Engineer: How does the starting antibody Fv sit on its target, a bacterial transcriptional regulator?

Target: MSIRCEVTIRLDKCALFFKALSDETRRKIIELLKKQEMCVSEIVDNFSMAQPSITHHLSILKNAGLVDCKKVGKQVYYFVDCCCLEDCCKEIMKRFEVNL

Starting design: VH: DVQLQESGPSLVKPSQTLSLTCSVTGDSVTSKLRSWIRKFPGNRLEYMGYVTAFGEIGYNPSLKSRISITRDTSKNQYYLDLNSVTTEDTATYYCANRPASYWGQGTLVTVSA VL: DIVLTQSPATLSVTPGNSVSLSCRASQSIDRELHWYQQKSHESPRLLIKYATELESGIPSRFSGSGSGTDFTLSINSVETEDFGMYFCQQGYEPPYTFGGGTKLEIK

A model of the two together, with the target as the first chain:
Amino acid sequence: MSIRCEVTIRLDKCALFFKALSDETRRKIIELLKKQEMCVSEIVDNFSMAQPSITHHLSILKNAGLVDCKKVGKQVYYFVDCCCLEDCCKEIMKRFEVNL
Amino acid sequence: DVQLQESGPSLVKPSQTLSLTCSVTGDSVTSKLRSWIRKFPGNRLEYMGYVTAFGEIGYNPSLKSRISITRDTSKNQYYLDLNSVTTEDTATYYCANRPASYWGQGTLVTVSA
Amino acid sequence: DIVLTQSPATLSVTPGNSVSLSCRASQSIDRELHWYQQKSHESPRLLIKYATELESGIPSRFSGSGSGTDFTLSINSVETEDFGMYFCQQGYEPPYTFGGGTKLEIK
């Protein structure tokens, strides 16, 4: 690893991204947020689980850098922010010699 | 221009299965959580169940042995089946999203011998 | 199941006066409460979503407040077209139950 995180994705960051995406609920949240920005209650309305569970998943996604949030009026909206995911995916494809 | 429309029989005999269709126009049936709701005589509303945008299904526990909700994305429709009906299932049935910004016009189903 | 208790059951008001309708939840539902109006011969209409958000196309004389267990729908200067049934619904956990309703009628 010759260059730090601004140019080359570190493997520990890739592990964090893929760990966050390993959960089916978190992948579904990403699918929703790719279509539009949503507040927590709007996200919850697409699932049958309690709001604290969705909030927990959002915190894991945010800590992994897959989503971010912004305040709009009195509400907090979440949106997809996958700055390093593409680089992590490309690195894994290279290591396993996968061409897409 | 989003419309939900219920269709099905208005009269069902006790012990039979009540089957309703909700047709969605102006939106994809998979773009929102889709609900079935009924209103009894006397203005009591009951939430019956849902299918999510992802096809996940949930039922009101009071109905779970009798209720089935399904979806056909190619027809842009979703369906309600309620088995073993009694006169207590007489109600106006609605399809809606959640929160229900759109409601169908409702269909009165009478369960009578 | 989460029980929603609406009060009063019937509210008589002279047009032009303001009213408040109450919905109380059996447990905290955060802001996951929605208000509907149903007039005779019509389907329900969403007025307020998520406790306080006015639905597009609904007159500004309608407003919602509350969080947790106690919620209020307020109608400032009731108009003749406002008479009918009002229902609250919780969206916090399935089944997404409704309150028993409040009938708003002319005094």
């Amino acid at each position: 690893m010759s260059i730090r995180c601004e140019v080359t994705i570190r493997l520990d960051k890739c592990a964090l991204f893929f760990k966050a995406l390993s959960d089916e609920t978190r992948r579904k949240i990403i699918e929703l947020l790719k279509k539009q920005e949503m507040c927590v209650s709007e996200i919850v309305d697409n699932f049958s689980m309690a709001q604290p569970s969705i909030t927990h998943h959002l915190s894991i996604l945010k800590n992994a850098g897959l989503v971010d949030c912004k305040k709009v009026g009195k509400q907090v909206y979440y949106f997809v922010d996958c700055c390093c995911l593409e680089d992590c995916c490309k690195e894994i494809m290279k290591r396993f010699e996968v061409n897409l | 221009d989003v419309q939900l429309q219920e269709s099905g029989p208005s009269l069902v005999k006790p012990s039979q299965t009540l089957s309703l269709t909700c047709s969605v126009t102006g939106d994809s049936v998979t773009s929102k959580l889709r609900s079935w709701i009924r209103k009894f005589p006397g203005n009591r509303l009951e939430y019956m169940g849902y299918v999510t945008a992802f096809g996940e299904i949930g039922y009101n526990p009071s109905l779970k042995s009798r209720i089935s909700i399904t979806r056909d994305t190619s027809k842009n429709q979703y369906y309600l089946d309620l088995n073993s009906v009694t006169t207590e299932d007489t109600a106006t049935y609605y399809c809606a999203n959640r929160p229900a910004s759109y409601w169908g016009q409702g269909t009165l189903v009478t369960v009578s011998a | 199941d989460i029980v929603l208790t609406q009060s009063p059951a019937t509210l008589s008001v002279t047009p032009g006066n303001s009213v408040s309708l109450s919905c109380r939840a059996s447990q905290s539902i955060d802001r996951e409460l929605h208000w509907y109006q149903q007039k005779s011969h019509e389907s329900p209409r969403l007025l307020i979503k998520y406790a306080t958000e006015l639905e597009s196309g609904i007159p500004s004389r309608f407003s919602g407040s509350g969080s947790g267990t106690d919620f209020t729908l307020s109608i400032n200067s009731v108009e003749t077209e406002d008479f009918g049934m009002y229902f609250c619904q919780q969206g916090y956990e399935p089944p997404y139950t409704f309150g028993g309703g409040t009938k708003l009628e002319i005094k």

Analyst: The structures and binding effects here are inferred by computation, not observed. Numbering is sequential along each chain; binder residues are marked heavy or light, and the rest are the target's.

The Fv covers the F47 to A50 loop and neighbouring helices. Heavy F54 lies against K28, E31, L32 and F47. Heavy Y50 hydrogen-bonds to S48, light Y50 to D45, and light Y96 to the F47 backbone. Salt bridges join heavy R98 to D45 and heavy E56 to K28.

Engineer: Is heavy F54V + light E53H + light Y92L worth synthesizing for tighter binding?

Analyst: No, it is predicted to bind worse. Valine may be too small to replace the heavy F54 ring, and light E53's hydrogen bond to Q75 is at risk. The variant cannot be placed reliably, and no single mutation can be blamed.

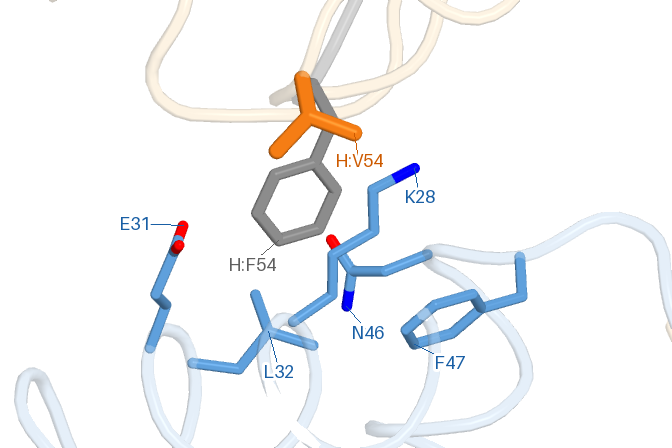
Heavy F54V on the parent's pose, old side chain gray and new orange, with target K28, E31, L32, N46 and F47 blue. Dashes in these pictures mark polar contacts in a single prediction; the description keeps to bonds found in a majority of the models.

Engineer: How does heavy Y50S + light Y50N affect recognition?

Analyst: Predicted recognition suffers. No dependable binding geometry emerges, perhaps because short side chains cannot reach S48 and D45 as the tyrosines do.

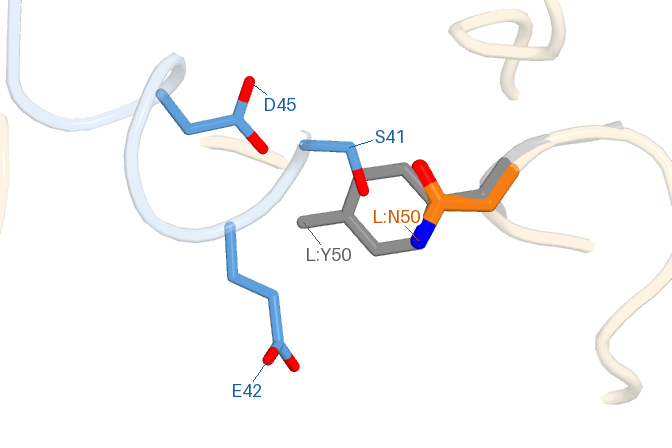
Light Y50N on the parent's pose, with target S41, E42 and D45.

Engineer: After heavy Y50F + light Y50F + light G91R, how well does it bind?

Analyst: About as well as before, by prediction, so the parent stays. Both rings lose their hydrogen bonds: heavy F50 remains on S48, while light F50 shifts to Q51. Light R91 grazes A50. A new backbone bond between heavy A53 and N46 may offset the losses.

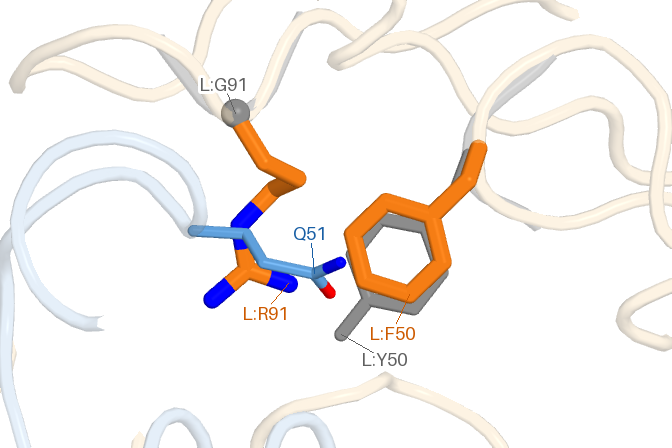
Light Y50F + light G91R with target Q51, the parent overlaid on the new pose.

Engineer: Rate light P94T: helps, hurts, or neutral?

Analyst: Neutral, as modelled. Threonine gives up proline's contact with S48, suggesting that it contributes little.

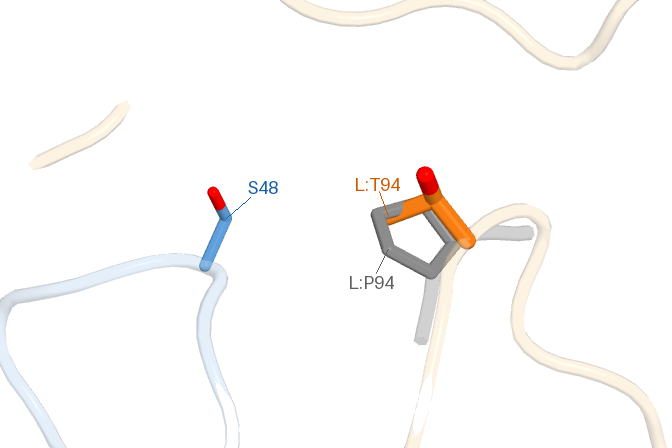
Light P94T with target S48, the parent overlaid on the new pose.

Engineer: Hypothetically, would light R31N + light T52S make binding worse or better?

Analyst: Neither, in the prediction. Light 31 trades a faint contact with Q75 for one with S41, and light 52 has no lasting contact either way.

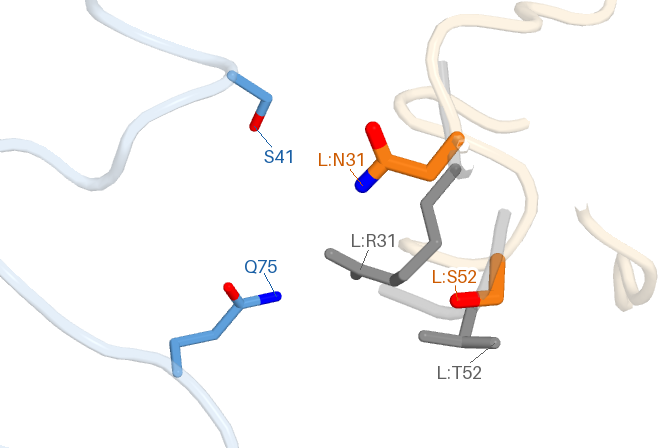
Light R31N + light T52S with target S41 and Q75.

Engineer: Is heavy L33D + heavy T52V + light E32V worth making?

Analyst: No, expect weaker binding. Light E32V removes a negative charge near D45, but heavy L33D may introduce another. With the variant's placement uncertain, that is only a possible explanation.

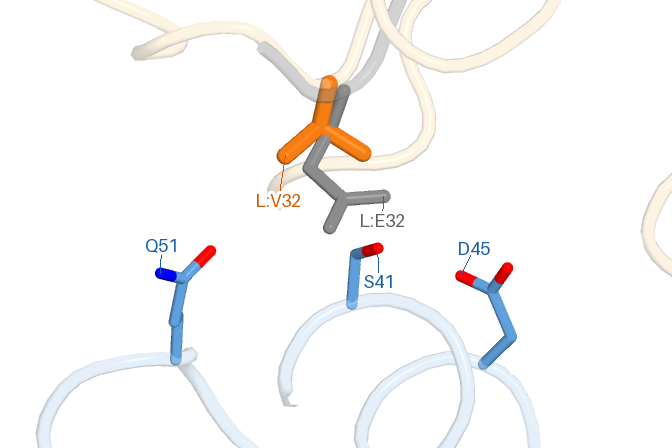
Light E32V on the parent's pose, with target S41, D45 and Q51.

Engineer: What does heavy S31N do to recognition?

Analyst: Predicted recognition improves greatly, and this becomes the parent. Serine makes no stable contact, whereas asparagine brushes K35 and N46. Heavy F54 leaves E31, but heavy T52 settles against F47 and heavy A53 gains a backbone bond with N46. The benefit may come from seating that neighbouring loop better.

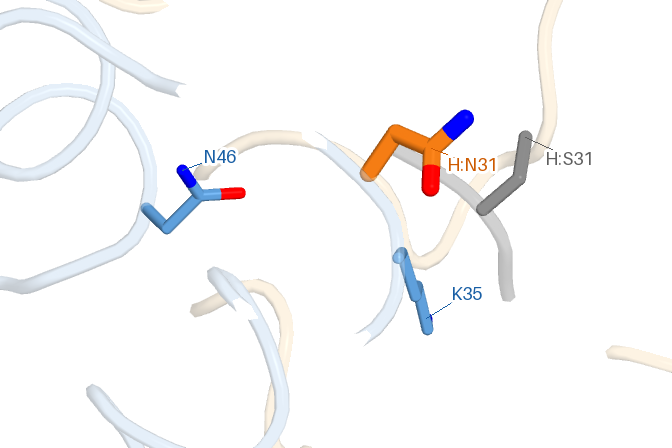
Heavy S31N with target K35 and N46.

Engineer: How well does it bind after heavy A100M + light G91S?

Analyst: Better than before, as computed, and both carry forward. Light S91 now just reaches A50, and heavy 100 still has no steady contact. Heavy R98 and P99 gain packing against D45, so the effect may be indirect.

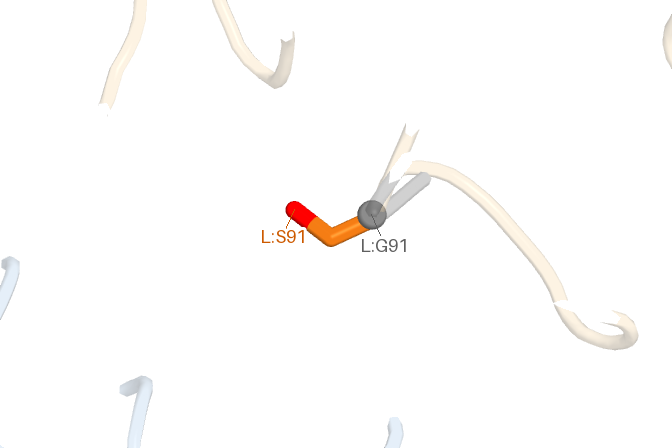
Light G91S, with no target residue close enough to draw.

Engineer: Does heavy P99E help, hurt, or neither?

Analyst: It hurts predicted binding. Glutamate rests on D45 as proline does, but the like charges probably repel. Heavy K32 also loses its backbone bond to N46, and heavy T52 leaves F47.

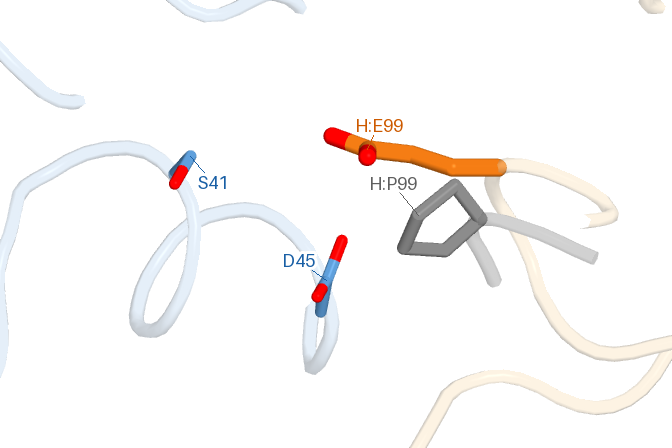
Heavy P99E with target S41 and D45.

Engineer: Would heavy Y50N make binding worse or better?

Analyst: Worse, by prediction. Tyrosine both covers S48 and hydrogen-bonds to it, while asparagine hardly reaches it. Since phenylalanine is tolerated in an earlier combination, the ring may matter more than the hydroxyl.

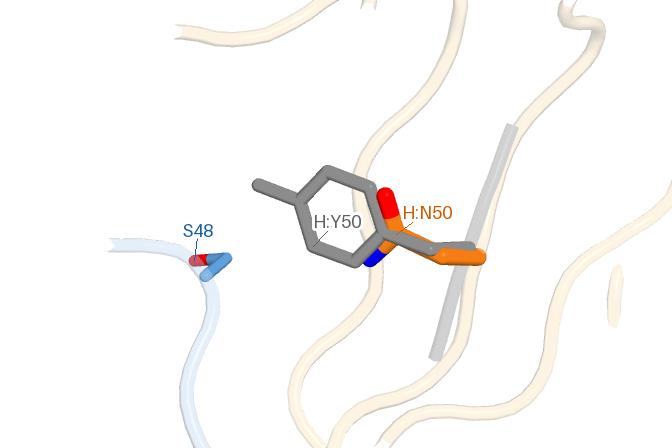
Heavy Y50N with target S48.

Engineer: Is light Y50F alone worth synthesizing?

Analyst: No, its modelled binding is worse. The ring moves from S41 to Q51 and loses its hydrogen bond to D45, while contacts with N46, F47 and A50 disappear elsewhere. The hydroxyl seems to steady this parent.

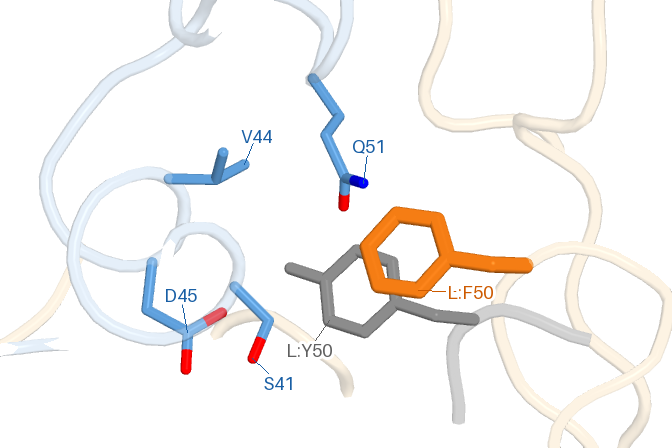
Light Y50F with target S41, V44, D45 and Q51.

Engineer: How does recognition respond to heavy K32G + heavy T52D + light Y96W?

Analyst: It improves in the prediction, making this the parent. Heavy G32 keeps the backbone bond to N46. Heavy D52 only skims N46 and F47, where threonine presses on F47 and S48. Light W96 stays against S48 without tyrosine's bond to its backbone, and light Y50 loses its bond to D45. These contacts do not explain the gain.

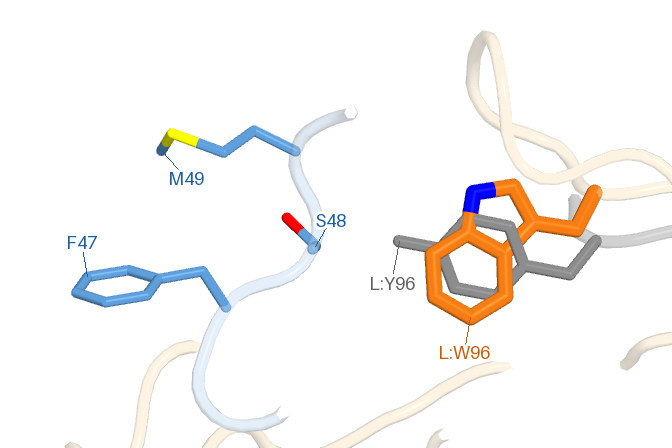
Light Y96W with target F47, S48 and M49.

Engineer: After light T52S alone, how well does it bind?

Analyst: Expect about the same as before. Neither side chain engages the target steadily, and the parent stays.

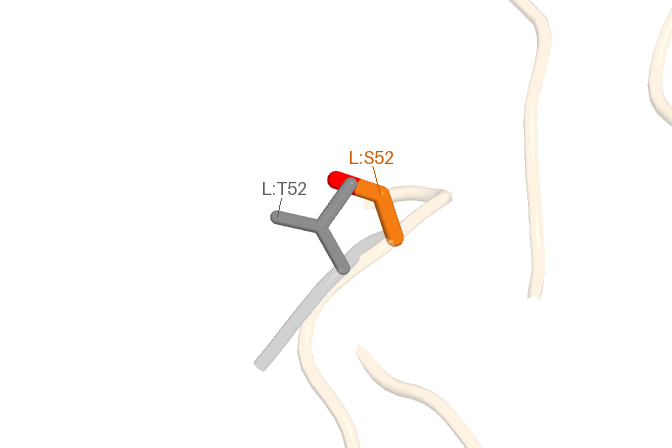
Light T52S, with no target residue close enough to draw.

Engineer: How do you rate heavy L33E + heavy D52E?

Analyst: It hurts predicted binding badly. Heavy E33 keeps leucine's contacts, heavy E52 lies closer against F47, and both add hydrogen bonds to S48. However, heavy Y50 loses its bond to S48, heavy F54 leaves F47, and heavy R98 releases the V44 backbone. Crowding carboxylates against this loop may cost more than their bonds repay.

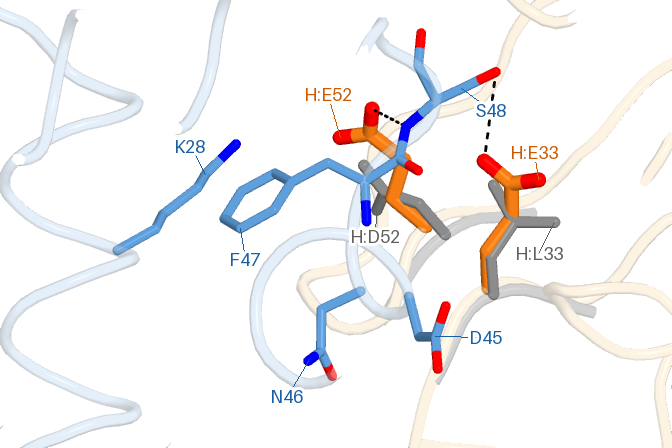
Heavy L33E + heavy D52E with target K28, D45, N46, F47 and S48.

Engineer: Would heavy D52V be worse or better?

Analyst: Far worse, as modelled. Valine sits against F47, which aspartate only grazes, so the contacts offer no clear reason. This position may prefer a short polar side chain, perhaps to support the loop's shape.

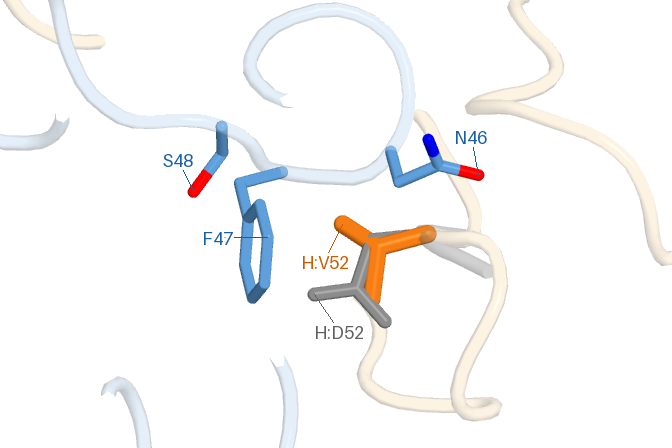
Heavy D52V with target N46, F47 and S48.

Engineer: Is heavy E56K + light D30M worth making for tighter binding?

Analyst: Probably not; predicted binding looks unchanged. Heavy K56 loses both the salt bridge to K28 and the unfavourable proximity to E24, while light M30 makes fuller contact with P52. These effects may cancel.

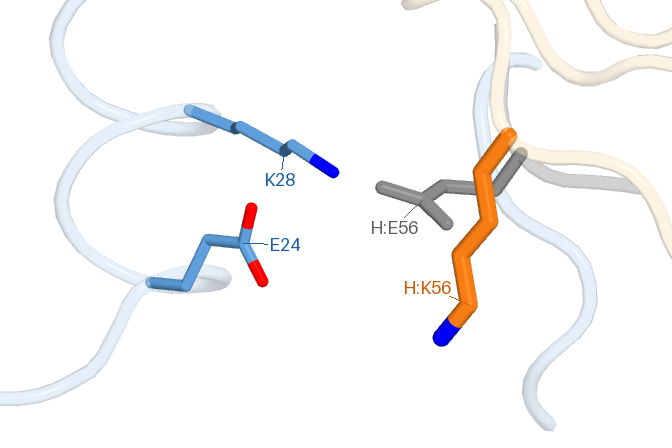
Heavy E56K with target E24 and K28.

Engineer: Which design is best across the trials?

Analyst: The one carrying heavy S31N + K32G + T52D + A100M and light G91S + Y96W. It is predicted to bind far better than the start, with a confidently modelled interface.

Final design: VH: DVQLQESGPSLVKPSQTLSLTCSVTGDSVTNGLRSWIRKFPGNRLEYMGYVDAFGEIGYNPSLKSRISITRDTSKNQYYLDLNSVTTEDTATYYCANRPMSYWGQGTLVTVSA VL: DIVLTQSPATLSVTPGNSVSLSCRASQSIDRELHWYQQKSHESPRLLIKYATELESGIPSRFSGSGSGTDFTLSINSVETEDFGMYFCQQSYEPPWTFGGGTKLEIK

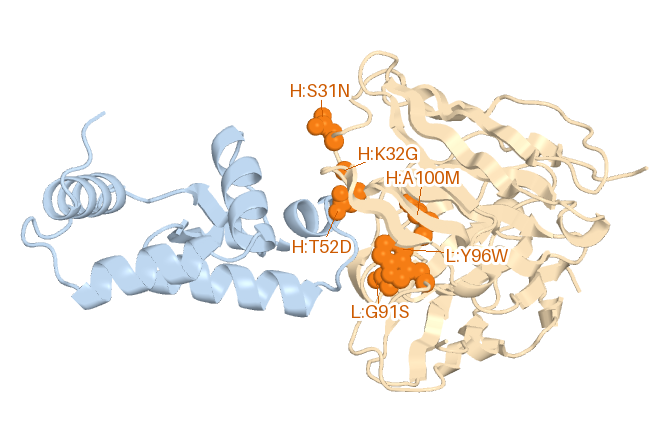
The final complex, target pale blue and binder pale orange, with side chains that differ from the start as orange spheres.

Engineer: What does this target want from a binder?

Analyst: The predictions favor a close fit along V44 to Q51. The backbones of heavy G32, L33 and A53 hydrogen-bond to D45 or N46, while heavy R98 bonds to the backbone of V44, F47 and M49. Aromatic rings surround them: heavy F54 on K28, L32 and F47, heavy Y50 and light W96 on S48, and light Y50 on Q51.

They also favor asparagine at heavy 31, the clearest single gain, and a short polar residue at heavy 52. They disfavor shrinking the interface rings, valine at heavy 52, and an acid beside D45 at heavy 99 or, less certainly, heavy 33. Extra contacts alone do not ensure better predicted binding.